A methionine on one of the target's helices lay at the heart of the site, with a run of small alanines beside it and acidic side chains farther along. The target was a tetratricopeptide repeat protein from Moraxella bovoculi, or possibly one domain of it.

Target sequence: MILEHSLIAPSPSLSLTSSAMASEAEFAQALSYANNQNHGQAFELFNKLAEQGDAAAQNELGYMYVNGQGVRQDYGQAVSWYRKAAEQGLADAQINLGYMYDNGQGVRQDYRQAMAWYQKAHAQGNAKAAHNIGVHYGNGWGVRQNKSTAKEWYGRACDLGDQKGCDKYRELNQQGY

The starting design was a 67-residue minibinder: MDEALEIAITIAILVSESPPSKDELKYLISELKKLKKKVKSSRIKEAIKRVIKAIERELKENFGENQ

Co-folded model of the target and the binder:
């Protein structure tokens, strides 16, 4: 690796034991553990980072609670961690929290709450959020069913890079909406 | 084990424990950006992006550079 040959040994006065860089190493290591199905070790690191306020780690922890990975499945805990990340503005967590409301997992089912969270994620340019809003209009979940409006939302998801949104837009367009 | 994650972990640890020169930090950012471009997984891309941003902050805080 070129990096080993290009680096100069640090001076003691410039030793960067920065917690920010260490936290990034821990986050990447937690992902590595998760990808290798070392869920206990992944949970330990994500829990540490989540307790420190890391929104992405809070989102990953929520996912682990949903799936019982490294911890006993607990939808209530999942909602709690997703909400913390969502309130910090993490779009992926806002979508995941919306999904929990759509399915009544760890919270009472509430399509309007789900829509509210999806709208916040969409305001950040998230294609999945636009797609999920389209699903709500397509099925009349918490809104009056309107397939022309659903098509518009799928079109927005498509424009943001969601291929499934492109496919749904095309399907509805071909059906005359 | 994804090789891209191991490279990103190694770089993050190295910068944390043995801060490289200004030019070496810029080189590492460039290499991480190339690495991120080759990775398909969005989760791994995000981890690499976080390391890049952390190095950019180190560059700014320690050398006054904006990246």
């Amino acid at each position: 690796m070129i990096l080993e040959h290009s680096l100069i040994a640090p001076s003691p006065s410039l030793s960067l034991t920065s917690s920010a860089m260490a936290s990034e190493a821990e986050f990447a290591q937690a992902l590595s553990y998760a990808n290798n199905q070392n869920h206990g070790q992944a949970f330990e690191l994500f829990n540490k980072l989540a307790e420190q306020g890391d929104a992405a780690a809070q989102n990953e922890l929520g996912y682990m609670y949903v799936n019982g990975q490294g911890v006993r499945q607990d939808y209530g805990q999942a909602v709690s961690w997703y909400r913390k990340a969502a309130e910090q503005g993490l779009a992926d967590a806002q979508i995941n929290l919306g999904y929990m409301y759509d399915n009544g997992q760890g919270v009472r089912q509430d399509y309007r709450q789900a829509m509210a969270w999806y709208q916040k994620a969409h305001a950040q340019g998230n294609a999945k959020a636009a797609h999920n809003i389209g699903v709500h209009y397509g099925n009349g979940w918490g809104v009056r069913q309107n397939k022309s409006t659903a098509k518009e939302w799928y079109g927005r998801a498509c424009d943001l890079g969601d291929q499934k949104g492109c496919d749904k837009y095309r399907e509805l367009n071909q059906q005359g909406y | 084990m994804d090789e891209a994650l191991e490279i990103a972990i190694t770089i993050a640890i190295l910068v944390s424990e043995s801060p490289p020169s200004k030019d070496e930090l810029k080189y590492l950012i460039s290499e991480l950006k190339k690495l991120k471009k080759k990775v398909k997984s969005s989760r791994i891309k995000e981890a690499i992006k976080r390391v890049i941003k952390a190095i950019e902050r180190e560059l700014k805080e320690n050398f006054g550079e904006n990246q």

All the complexes were modelled, so both structures and outcomes were predictions rather than measurements.

The binder presented its first and third helices to the target. Its Val15, Ser16, Ala54, Ile55 and Glu58 surrounded that methionine, Met21, while its Leu5, Ile9 and Ala12 lay along the target helix from Ala25 to Ser32. Binder Arg43 formed a salt bridge with target Glu60, and binder Arg50 paired with target Glu24 and Asp54.

The first mutant, V15A+S16A+E58A, compromised predicted affinity for the target. Each replaced side chain had touched target Met21, and with all three cut back to a methyl group, the binder could not be placed reliably. Too much cover may have been stripped from the methionine at once. The starting design was retained.

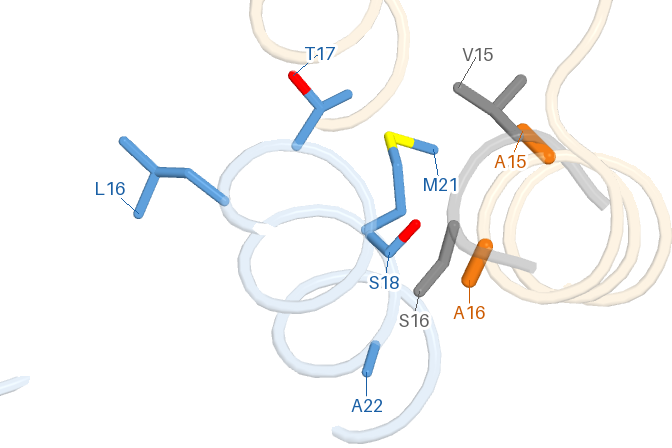
Binder S16A and V15A are shown near target Ser18, Met21 and Ala22, with old side chains gray, new ones orange and target residues blue. Throughout, dashed lines are the polar contacts of just the one model drawn; the text goes by what most predictions agree on, which may be fewer bonds.

As a result of S42K+R43L+E61R, computed affinity roughly held. Binder Leu43 still rested against target Leu31 but, being uncharged, gave up the salt bridge to Glu60. Meanwhile binder Lys42 found a new one with target Asp92, and binder Arg61 made no lasting contact. Gain and loss may have cancelled, and the mutant was not kept.

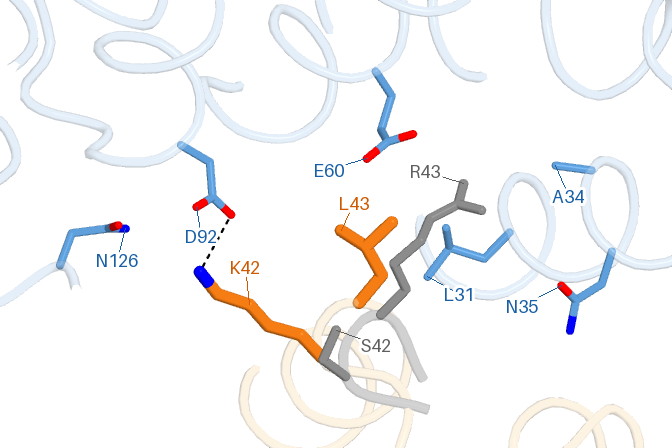
Binder R43L and S42K are shown with target Leu31, Glu60 and Asp92.

I7N+V51A+N62H yielded a binder predicted to grip the target far less firmly than the starting design. Binder Ile7 had made no stable target contact, while Val51 and Asn62 had only grazed target Glu24 and Leu16, respectively. The contacts therefore did not explain why the mutant lacked a dependable pose, though replacing two branched hydrophobic residues might have loosened the binder's own fold.

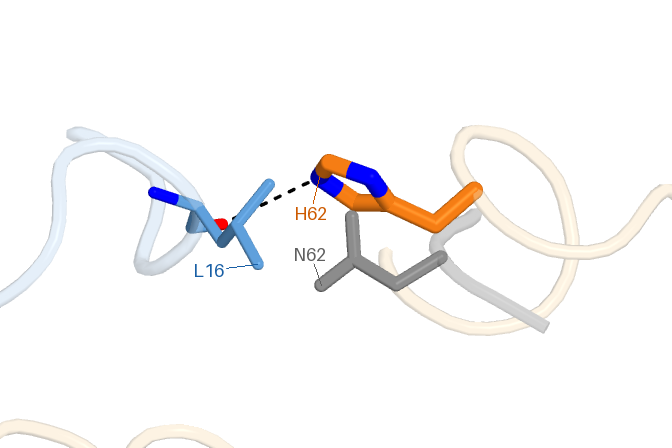
Binder N62H is shown beside target Leu16.

Relative to the starting design, A12L+P20I+E24D made the modelled interaction neither stronger nor weaker. Binder Leu12 met target Ala25 as the alanine had, and the other two positions stayed out of the interface. The binder shifted, gaining hydrogen bonds to target Asn35 and Asp92 but losing, among other contacts, the salt bridge from its Arg50 to target Glu24. This apparently even trade was not carried forward.

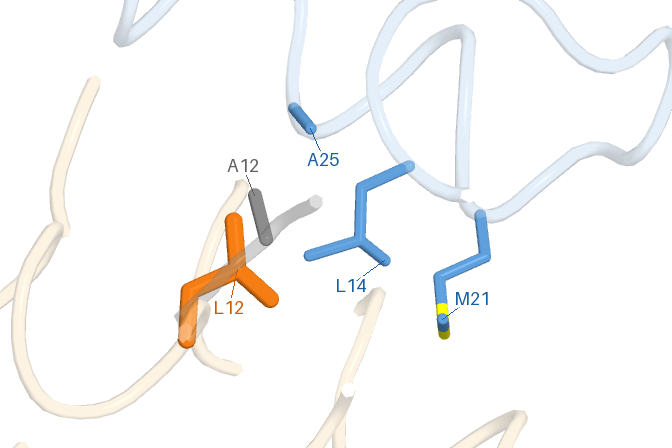
Binder A12L is shown with target Leu14, Met21 and Ala25.

The M1S+S42K+E61R mutations boosted predicted affinity. In a shifted pose, binder Lys42 paired with target Asp92 and binder Arg61 hydrogen-bonded to target Thr17, although binder Glu6 lost its bond to target Ser32. Ser1, at the binder's tip, had no target partner. S42K and E61R had earlier brought no gain alongside R43L, which suggested that keeping Arg43 and its charge mattered, though M1S also differed. This became the best design so far.

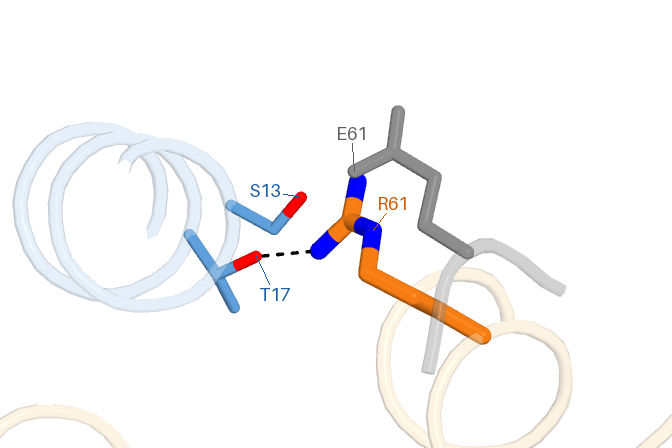
Binder E61R is shown with target Ser13 and Thr17.

With T10S+P20M+I55L added, computed affinity increased. Met20, in a binder loop, hydrogen-bonded through its backbone to target Ser15, plausibly because replacing proline freed a backbone NH. Binder Leu55 kept the contact with target Met21, and binder Ser10 stayed off the interface. Elsewhere, binder Glu6 regained target Ser32 and binder Ser16 bonded backbone to backbone with target Ser18, while the bond to target Thr17 disappeared. All three mutations were carried forward.

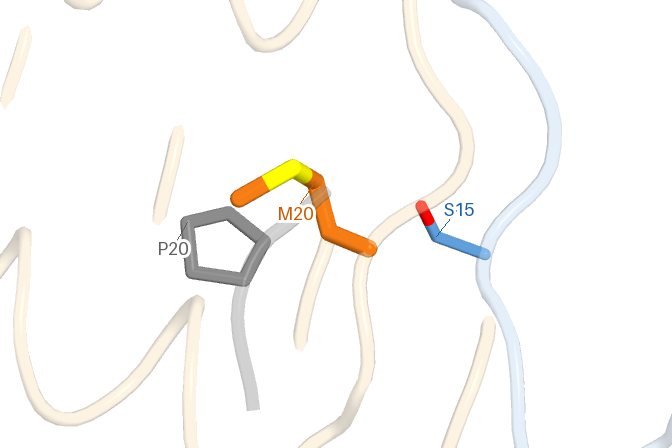
Binder P20M is shown beside target Ser15.

A12L+E17Q+M20I gave a binder expected to hold the target much less firmly than the best design so far. Binder Ile20 lost the bonds to target Ser15, binder Ser16 lost its backbone pairing with target Ser18, and binder Gln17 gave up a faint contact with target Thr17. The bulkier Leu12 reached target Glu24 as well as Ala25. Since Leu12 and Ile20 had been tolerated before, the cost probably lay in disturbing backbone bonds that the starting design never had.

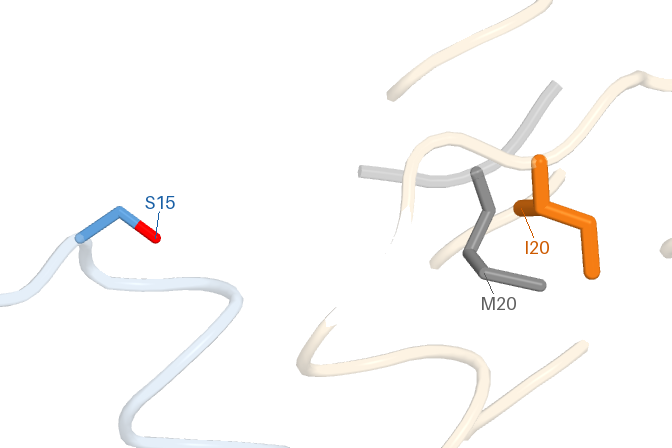
Binder M20I is shown beside target Ser15.

Compared with the best design so far, L5M+E6D+L25V made the predicted interaction far weaker. Binder Met5 no longer touched target Ser32, and binder Asp6, one carbon shorter than glutamate, lost the hydrogen bond to that serine. Val25, on the binder's second helix, settled against target Leu16, while the backbone bonds to target Ser15 and Ser18 broke. Both ends of the interface changed, so no single mutation could be blamed.

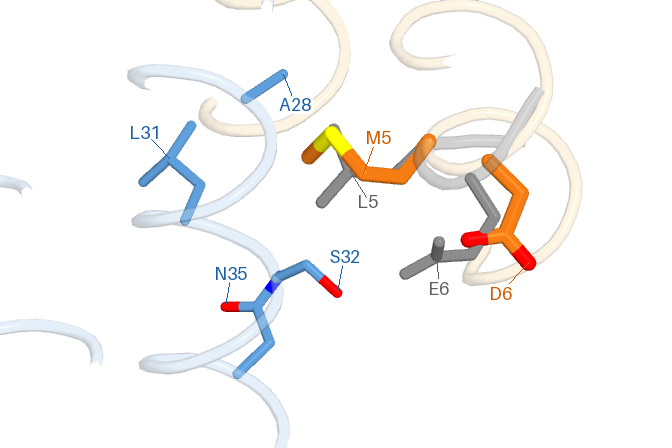
Binder L5M and E6D are shown with target Ala28, Leu31, Ser32 and Asn35.

The V15A+S16A+A54E mutations raised modelled affinity. Both new alanines still touched target Met21, and the backbone of Ala16 bonded to target Ser18. Binder Glu54 stretched across target Ala20, Met21 and Glu24, where alanine had reached only the methionine. Binder Ala12 and Ala47 gained contact with target Met21 and Phe27, respectively, although the bonds to target Ser15 were lost. V15A and S16A had fared poorly alongside E58A in the starting design, so small residues on the first helix perhaps worked when the third supplied enough bulk. This mutant became the best design so far.

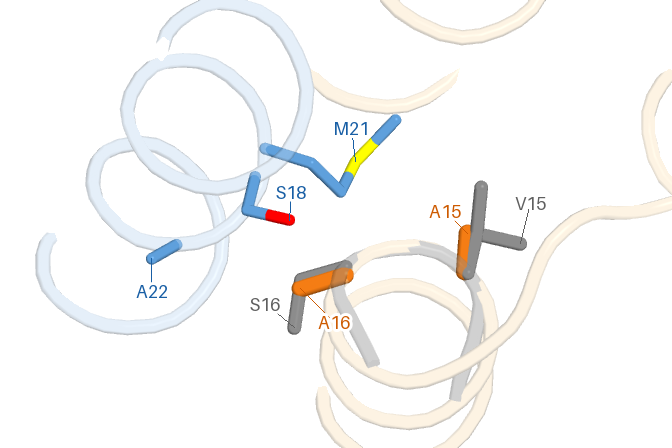
Binder S16A and V15A are shown with target Ser18, Met21 and Ala22.

As a result of L5K+A16V+R50L, predicted affinity fell steeply. No trustworthy pose emerged, leaving only the old contacts as a guide. Lysine brought a charge to where binder Leu5 had covered target Ala28 and Leu31, valine added a branch beside target Met21, and leucine could not replace the salt bridges of binder Arg50. Any of these could have contributed.

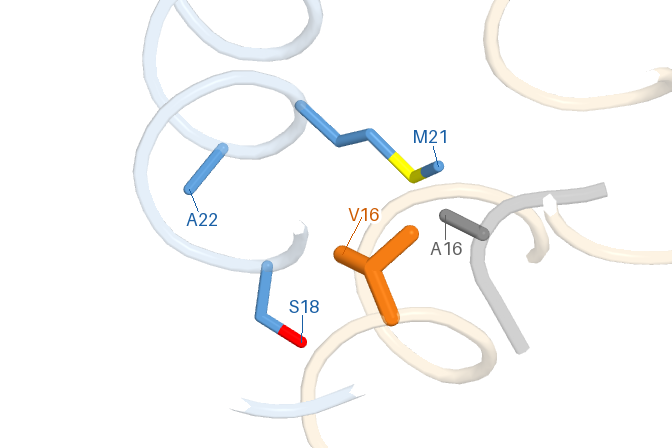
Binder A16V is shown with target Ser18, Met21 and Ala22.

K45R+E54A+E58A produced a binder computed to grip less firmly than the best design so far. Back at alanine, binder position 54 kept target Met21 but lost Ala20 and Glu24, and binder Ala12 also drew away from the methionine. Binder Ala58 lay against target Thr17, while binder Arg45 had no partner. The result echoed the first mutant, again suggesting that alanines all around Met21 covered it too thinly.

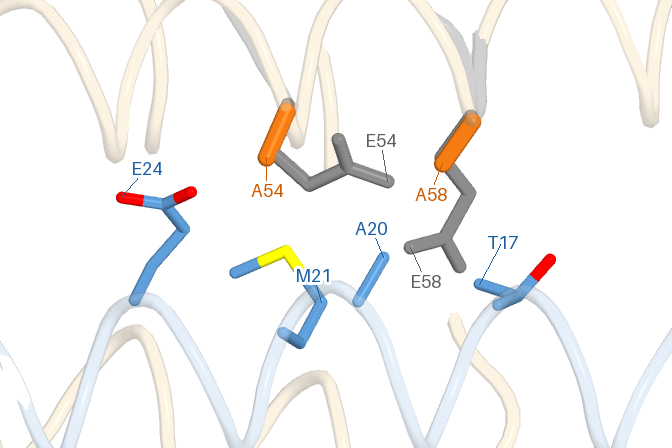
Binder E54A and E58A are shown with target Thr17, Ala20, Met21 and Glu24.

Relative to the best design so far, S21T+N62Q+N66T weakened the modelled interaction. None of these binder positions held a lasting contact with the target before or after, so the contacts offered no explanation.

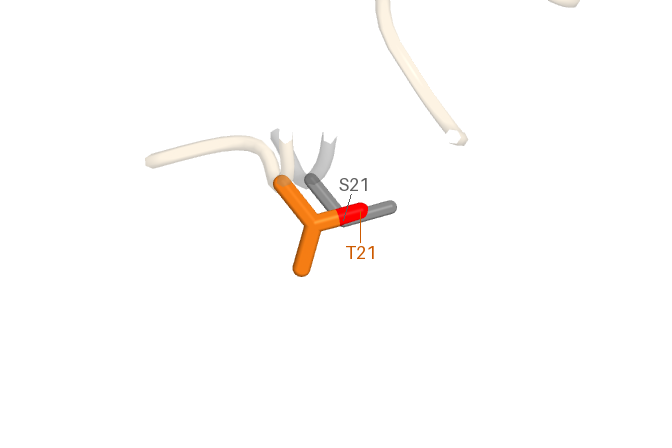
Binder S21T is shown, with no target residue near enough to draw.

The L5M+A16R+R50E mutations severely compromised predicted affinity, and the binder found no well-defined position on the target. Arginine was probably too large for the spot that binder Ala16 had occupied against target Met21 and Ala22. Reversing the charge of binder Arg50 would also be expected to repel its former partners, target Glu24 and Asp54.

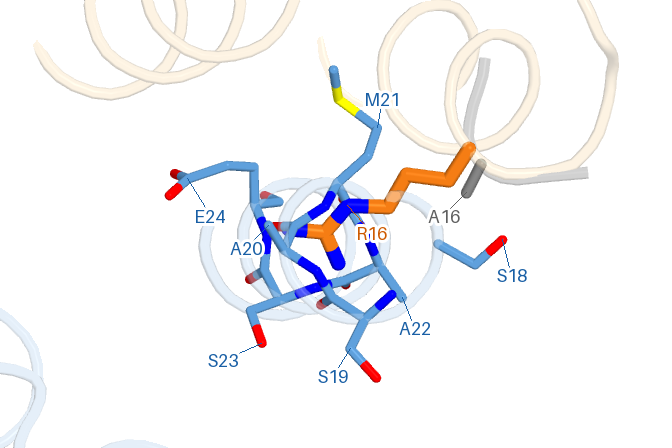
Binder A16R is shown laid onto the earlier design's pose, beside target Ser18 through Glu24.

With E6R+I13K+A16L, computed affinity decreased. Binder Arg6 lost the hydrogen bond to target Ser32, although binder Asp2 picked up bonds to that serine and to target Asn36. Binder Leu16 fitted against target Ser18, Met21 and Ala22 but lacked the backbone bond to Ser18, and binder Lys13 merely brushed target Gln29. The new contacts apparently did not repay the lost ones.

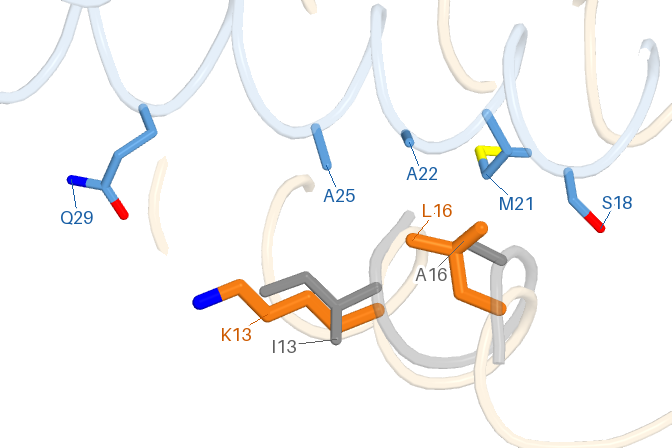
Binder A16L and I13K are shown with target Ser18, Met21, Ala22, Ala25 and Gln29.

K45R+E54V+R61E yielded a binder predicted to grip less firmly than the best design so far. Binder Val54 touched the same target residues as the glutamate had, binder position 61 still only skimmed target Thr17, and binder Arg45 remained unengaged. The contacts thus explained little. Valine's poorer fit in a helix, or the loss of a positive charge near an acidic target surface, may have played a part.

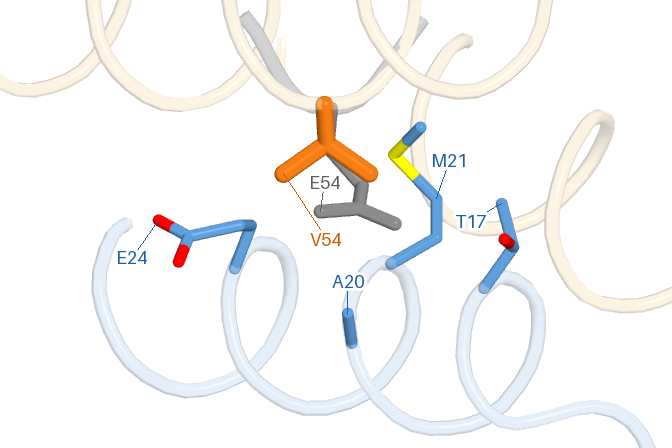
Binder E54V is shown with target Thr17, Ala20, Met21 and Glu24.

The best design overall carried M1S+T10S+V15A+S16A+P20M+S42K+A54E+I55L+E61R. It had a confidently modelled interface and was predicted to bind far better than the starting design.

Final sequence: SDEALEIAISIAILAAESPMSKDELKYLISELKKLKKKVKSKRIKEAIKRVIKELERELKRNFGENQ

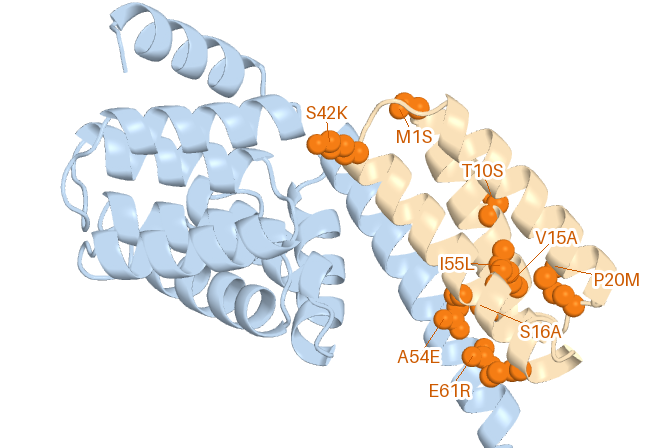
The final complex is shown with the target pale blue, the binder pale orange and the side chains that differ from the start as orange spheres.

Taken together, the predictions favored enclosing target Met21 between small and long side chains: alanines at binder positions 12, 15 and 16, opposite Glu54 and Leu55. Farther along, they favored hydrophobic binder Leu5 and Ile9 over target Ala28, and a glutamate at binder position 6 long enough to reach target Ser32. They also favored positive charges on the third helix, with Arg50 facing target Glu24 and Asp54, Arg43 facing target Glu60, and perhaps Lys42, though its salt bridge was not among the final contacts. Because mutations always came in groups, each preference remained an inference. The predictions disfavored mutants that put a bulky residue at binder position 16, shortened both helices' side chains around the methionine, gave up the bond from Glu6, or removed the positive charge of Arg50.